The target is 6-carboxy-5,6,7,8-tetrahydropterin synthase from Alphaproteobacteria: MSTSMTPNMKPDIKIGMKADIILSKTFTFEAAHSLNLKGGTDEGYKRLHGHSFTATLSIKGPKAEIDDWLMDFGSFTPIIDKLKDKLDHAYLNELEGLKSPTLENMCAYIFDQISPELPNLFAVEIARKTCGQSCRLQISQA

The starting design is a 63-residue minibinder: RMTMEVNLNDKRVAERFAARFAGRPGVVITVELLPDGDWLLRVDFPDRLLDEIMQFFVDEEKR

Folding the sequences together gives this model.
Amino acid sequence: MSTSMTPNMKPDIKIGMKADIILSKTFTFEAAHSLNLKGGTDEGYKRLHGHSFTATLSIKGPKAEIDDWLMDFGSFTPIIDKLKDKLDHAYLNELEGLKSPTLENMCAYIFDQISPELPNLFAVEIARKTCGQSCRLQISQA
Amino acid sequence: RMTMEVNLNDKRVAERFAARFAGRPGVVITVELLPDGDWLLRVDFPDRLLDEIMQFFVDEEKR
């Protein structure tokens, strides 16, 4: 442990929760997609591939007042559960707006689907455990 | 399963949090001193505890 800390001279006796709160929910789902083995969408033999995915969605709470956080966080779980229901056991190629089910496209799809209901959506991460691959789409901090 | 990360400028908030929630099934708490002197409280918890954890912070804001 470094002992060279410089104490901050601005004591904030109040809670001081002006810093961001990040709330994340993780779930798994099983879904399938097909690939063209010879290139081109209509050429070659399509094969159905099933994968286990891990999804993590994060919201960043507002910095102003705790009551704003409570409203946003109260909406988080039902919206995420609805998303899981849509994805679980889905054939990803048939989801409207997701025609190429790459991890990066899945992140963008999920972000676009959820952000109107969760304006505080900060990040979407999708991983395939069996492939050791993941993609994270995150709002840049200015 | 949920994770909450809270950046605090008073370690005593994190200590009171741990006193209330440590030992609850499925709760993992870490507290880390950041380079700027703030404290990062990170908690992994089952979804059913979300309302209680949020109420803790509402109560802390009123102290």
């Amino acid at each position: 442990m470094s002992t060279s800390m410089t104490p901050n001279m601005k004591p904030d006796i109040k809670i001081g929760m002006k810093a961001d709160i990040i709330l994340s929910k993780t779930f798994t789902f099983e879904a399938a997609h097909s690939l063209n083995l010879k290139g081109g969408t209509d050429e070659g033999y399509k094969r159905l591939h099933g994968h286990s995915f891990t999804a993590t969605l994060s919201i960043k709470g507002p910095k102003a007042e705790i009551d704003d956080w409570l409203m946003d966080f109260g909406s988080f779980t039902p919206i995420i559960d609805k998303l899981k229901d849509k994805l679980d056991h889905a054939y990803l190629n048939e989801l409207e707006g997701l025609k190429s089910p790459t991890l990066e496209n899945m992140c963008a799809y999920i972000f676009d689907q959820i952000s109107p209901e969760l304006p505080n959506l900060f990040a979407v991460e999708i991983a395939r455990k069996t492939c050791g691959q993941s993609c994270r789409l995150q709002i840049s901090q200015a | 399963r949920m994770t909450m990360e809270v950046n605090l400028n008073d370690k005593r908030v994190a200590e009171r949090f741990a006193a209330r929630f440590a030992g609850r099934p499925g709760v993992v708490i870490t507290v880390e001193l950041l380079p700027d002197g703030d404290w990062l409280l990170r908690v992994d918890f089952p979804d059913r505890l979300l309302d209680e954890i949020m109420q803790f912070f509402v109560d802390e804001e009123k102290r």

The site comprises a target strand (I22 to T26), the loop before it (G16 to I21) and a largely nonpolar helical surface (I66 to T77). The binder's first strand pairs with the target strand through backbone hydrogen bonds, while its second helix lies against the helical surface. All structures and shifts in binding described here are computational predictions, not observations. Each variant is compared with the template, the best design so far, from which it is made.

Q: Binder V13, in the first helix, has no lasting contact with the target. What does V13S do?

A: The change is computed to be unfavorable, and the binder can no longer be placed reliably. Valine may support the binder's own fold in a way that a small polar serine cannot.

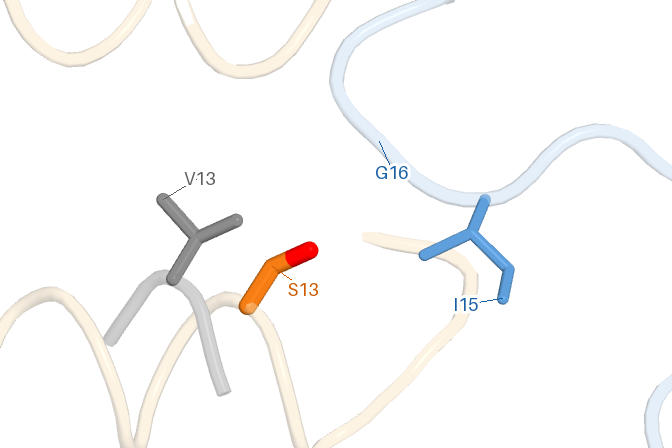
V13S near target I15 and G16, with the old side chain in gray, the new one in orange and target residues in blue. Throughout, dashed lines are the polar contacts of just the one model drawn; the discussion ignores those that don't recur across predictions.

Q: Binder L33, in the second strand, also lacks a regular target partner. How does L33P fare?

A: It performs about like the template in silico and is not kept. Proline stays off the target too. Elsewhere, binder N9 meets target K18 and binder E61 nears the like-charged target E65, effects that may offset each other.

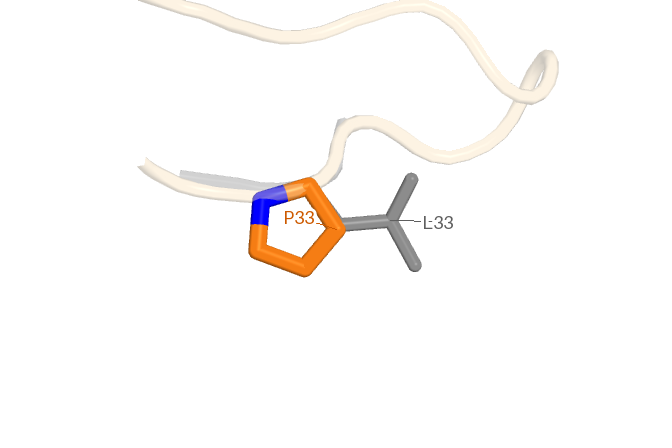
L33P, with the old binder laid onto the new pose and no target residue close enough to draw.

Q: Binder M2, in the first strand, rests on target L23 and K25. What follows from M2T?

A: The modelled interaction is about as strong as before, so the template stays. Threonine keeps the contact with target L23 and hydrogen-bonds to K25, but the pose shifts and binder R1 loses its backbone bond to target T26. Gain and loss may roughly cancel.

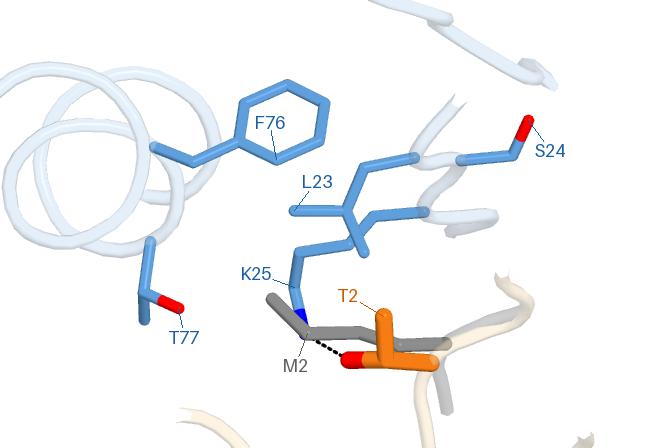
M2T with target L23, S24, K25, F76 and T77.

Q: Binder E61, in the second helix, lies against target I66. What happens with E61Y?

A: This variant outperforms in silico and becomes the template. Tyrosine touches both I66 and K14 of the target, and binder Y61 and R63 each form a backbone hydrogen bond with that lysine. An aromatic ring probably suits the nonpolar isoleucine better than a carboxylate does.

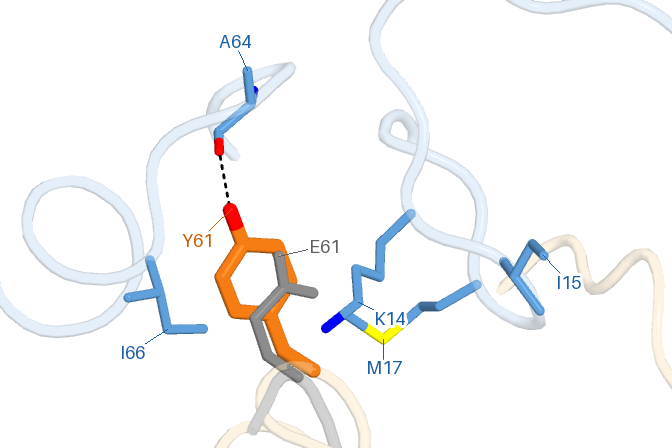
E61Y with target K14, I15, M17, A64 and I66.

Q: How does M2Y compare, with a ring replacing the binder methionine that touches target L23 and K25?

A: The modelled interaction gets weaker. Tyrosine keeps both contacts, reaches target F76 and hydrogen-bonds to target T77. However, the pose moves, and the backbone bonds from binder R1 to target T26 and binder R63 to target K14 disappear. Fitting the ring seems to cost more than it gains.

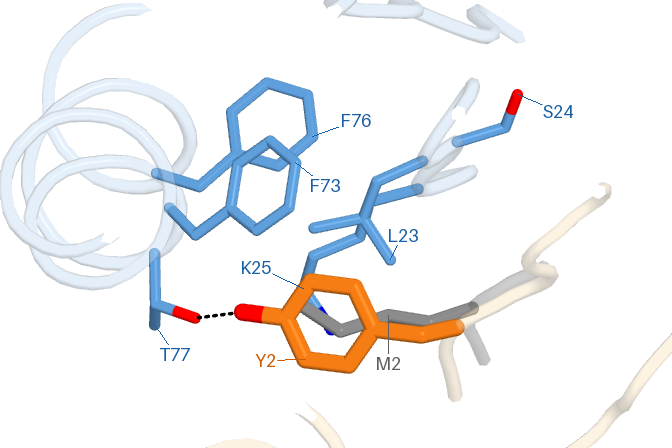
M2Y with target L23, K25, F73, F76 and T77.

Q: In the first strand, binder M2 contacts target L23 and K25, and binder V6 contacts target I21. What do M2Q and V6F do together?

A: The pair is computed to be strongly unfavorable, and no trustworthy pose emerges. A polar glutamine or a bulky phenylalanine could upset the strand's fit, but their effects cannot be separated.

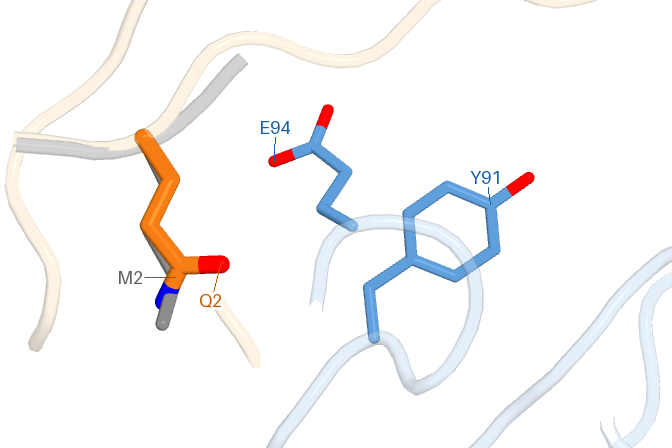
M2Q, with the old binder laid onto the new pose and target Y91 and E94 drawn.

Q: What about M2I, which offers target L23 and K25 a branched side chain in place of methionine?

A: It underperforms by a wide margin in silico. Isoleucine only grazes target L23, S24 and T77, and the backbone bonds to target T26 and K14 are lost. Methionine's slender, flexible shape probably matters. Threonine is also branched yet is tolerated, perhaps because its hydrogen bond compensates.

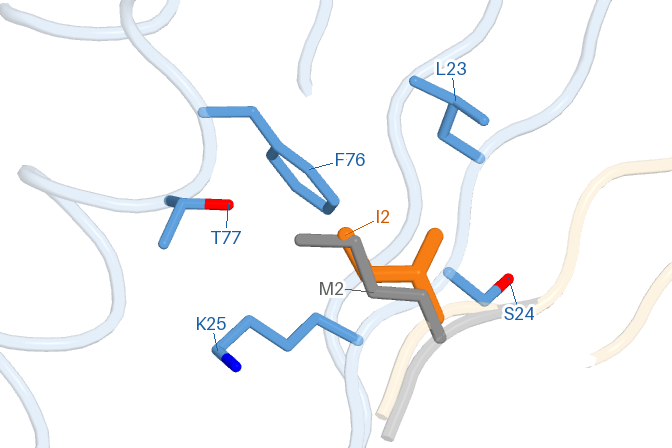
M2I with target L23, S24, K25, F76 and T77.

Q: Binder R1 pairs with the backbone of target T26, and binder M54, in the second helix, touches target F73. What comes of R1Q with M54L?

A: The combination is computed to be about neutral and is not carried forward. Glutamine preserves the pairing, as expected for a bond made by the main chain. Leucine contacts target L70 and F73, apparently a fair nonpolar substitute, while binder R63 loses its bond to target K14.

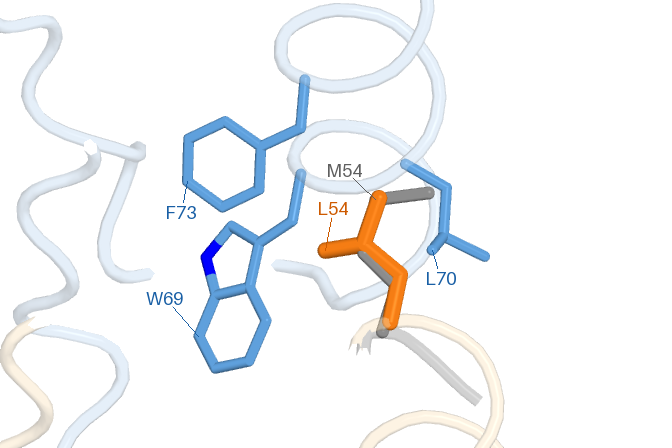
M54L with target W69, L70 and F73.

Q: Binder N7, in the first strand, touches target K18 and bonds to its backbone, much as binder R1 bonds to target T26. How do R1G and N7P fare together?

A: The modelled interaction gets stronger, and both changes enter the template. Glycine retains the bond to target T26, and proline settles against target A19, D20 and I21, although binder M2 leaves target L23 and binder R63 loses its bond to target K14. Proline may fit the loop and stiffen the binder there, but neither change can be credited alone.

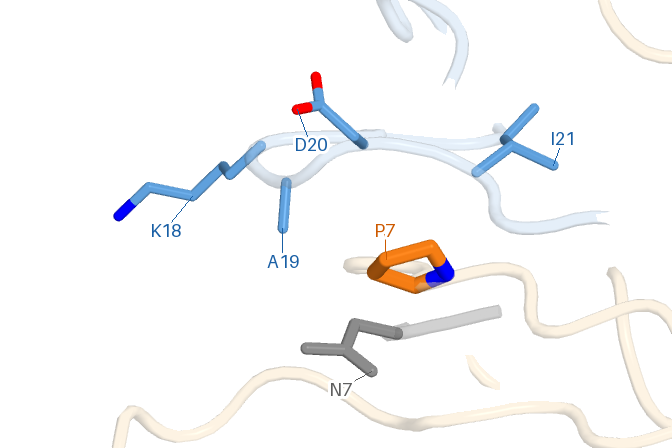
N7P with target K18, A19, D20 and I21.

Q: Binder E60, in the second helix, makes no consistent target contact. What does reversing its charge with E60R do?

A: In silico, the variant underperforms. Arginine finds no stable partner on the target either, so the contacts do not explain the result.

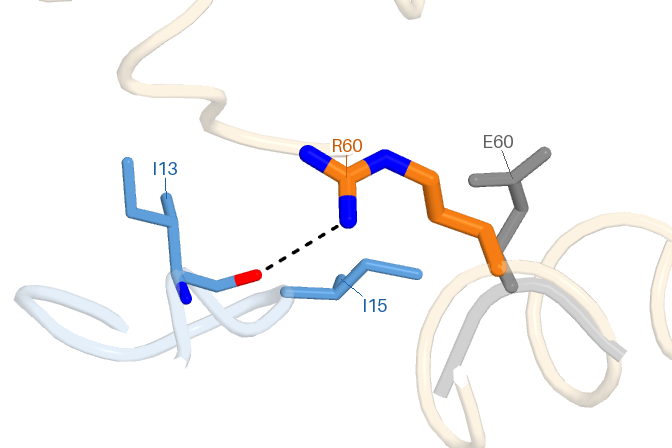
E60R near target I13 and I15.

Q: Binder D10, in a loop, just brushes target K14. What is the effect of D10R?

A: The modelled interaction is essentially unchanged, and the template keeps aspartate. Arginine lies against target D12. The charges are complementary, but such a pairing may be worth little if exposed to water.

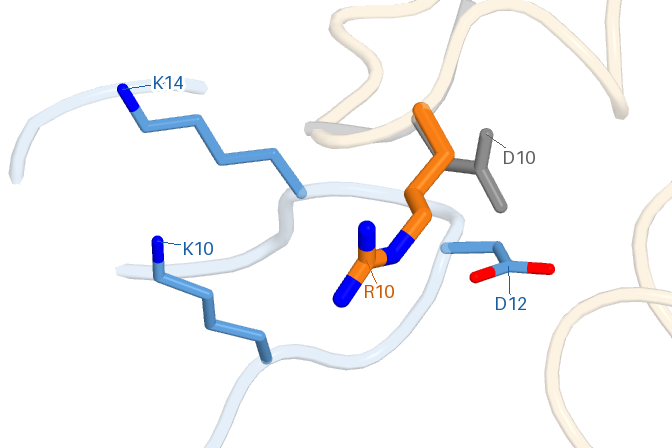
D10R with target K10, D12 and K14.

Q: Binder F57, in the second helix, sits against target W69 in this template. What happens when F57Y adds a hydroxyl?

A: This is computed to be unfavorable. Tyrosine instead contacts target M17, I21 and I66. Binder M2 gains target L23 and F76, and binder K62 forms a salt bridge with target D67, but binder M4 loses target L23 and F73. The hydroxyl may be costly to bury among nonpolar neighbors.

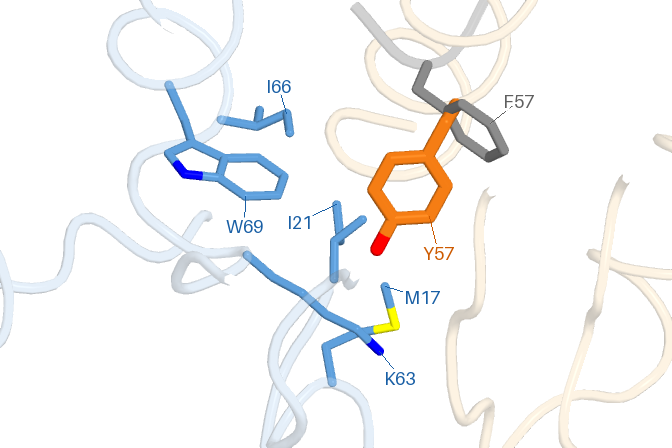
F57Y with target M17, I21, K63, I66 and W69.

Q: Binder M4, in the first strand, nestles against target I21, L23 and F73. How does M4D compare?

A: The modelled interaction gets much weaker, and the binder's placement becomes uncertain. The likely cause is a negative charge facing a hydrophobic patch that offers it no partner.

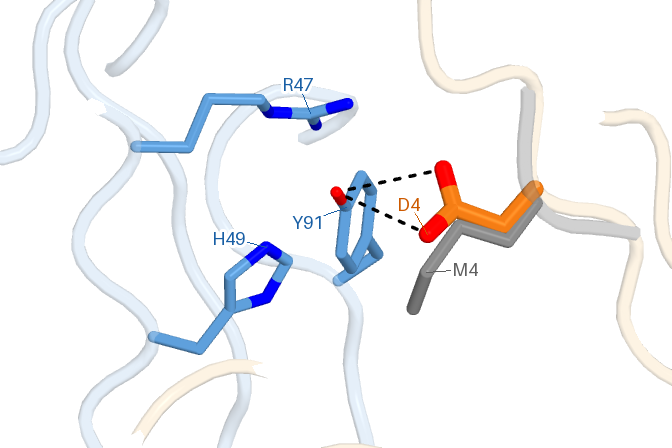
M4D, with the old binder laid onto the new pose and target R47, H49 and Y91 drawn.

Q: Binder P7 rests on target A19, D20 and I21. What does P7L do?

A: It underperforms the template in silico. Leucine touches target K18 and bonds to its backbone, as the original asparagine does. Since binder G1 is unchanged, this suggests that proline's ring supplies a shape or rigidity that nonpolar bulk alone does not.

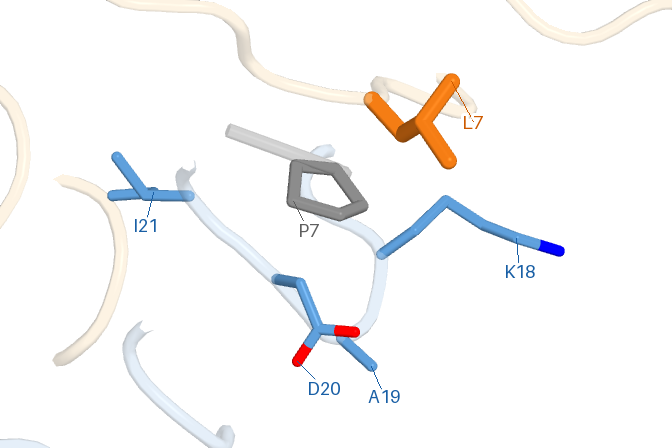
P7L with target K18, A19, D20 and I21.

Q: What happens when M4V shortens the binder side chain that meets target I21, L23 and F73?

A: The change is computed to be favorable and joins the template. Valine only skims target I21, I22 and L23. Around it, binder M2 gains target L23 and F76 and binder V6 gains target M17, while binder M54 loses target L70. A compact residue suited to strands may let its neighbors seat better, without the charge that aspartate brings.

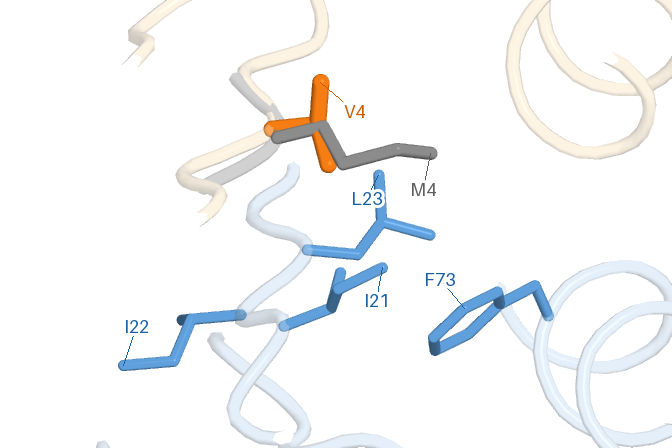
M4V with target I21, I22, L23 and F73.

Q: Binder L8, at the end of the first strand, leans on target M17. How does L8H fare?

A: The modelled interaction gets weaker, so leucine stays. Histidine makes no lasting target contact, and binder P7 loses the backbone bond to target K18 and the contacts with target K18 and D20 that it has in this template. Leucine against methionine probably anchors this end of the strand.

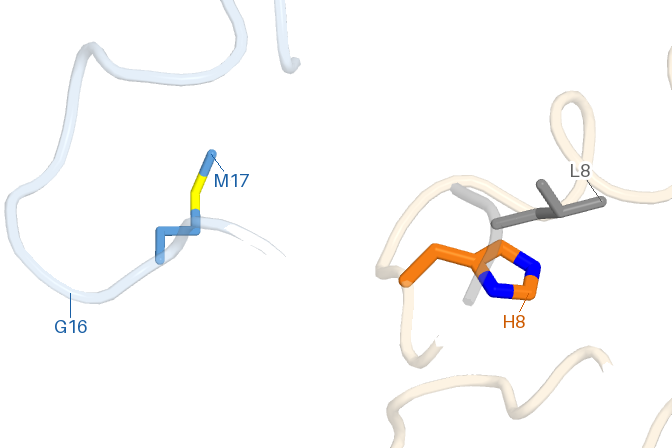
L8H with target G16 and M17.

The best design overall carries R1G, M4V, N7P and E61Y. It far outperforms the start in silico, and its interface is predicted with confidence.

Its sequence is: GMTVEVPLNDKRVAERFAARFAGRPGVVITVELLPDGDWLLRVDFPDRLLDEIMQFFVDEYKR

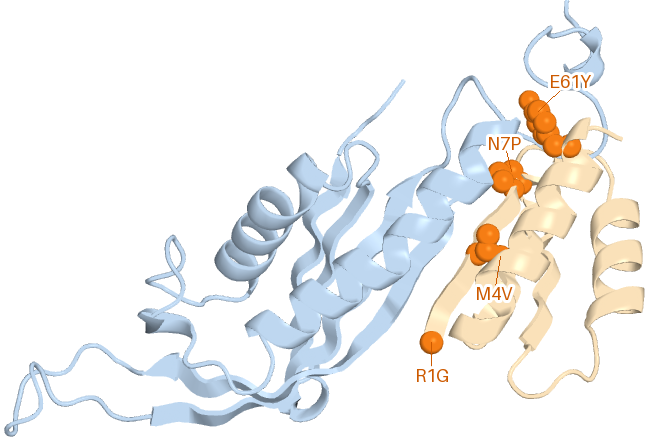
The final complex, with the target in pale blue, the binder in pale orange and side chains that differ from the start as orange spheres.

The predictions favor a binder that extends the target's sheet, with binder G1, T3 and E5 bonded to the backbone of target T26, S24 and I22. Position 1 keeps its bond with several residue types. Between these bonds, the preferred side chains are a flexible methionine at position 2, against target L23, K25 and F76, and a small nonpolar valine at position 4. Binder V6, P7 and L8 fit against the target loop, and binder N9 and D10 bond to the backbone of target G16.

On the second helix, the predictions favor a nonpolar and aromatic face. Binder L50, M54, F57 and V58 together cover target M17, L23, I66, W69, L70 and F73, and binder Y61 lies against target M17, A19, I66 and W69. Salt bridges flank this face, joining binder D38, D47 and K62 to target K18, K25 and D67, respectively.

In the binder, the predictions argue most strongly against aspartate at position 4, isoleucine at 2 and the pairing of M2Q with V6F. They also disfavor tyrosine at 2 or 57, leucine at 7, histidine at 8, serine at 13 and arginine at 60. Extra side-chain contacts appear to be a poor trade when they loosen the strand pairing.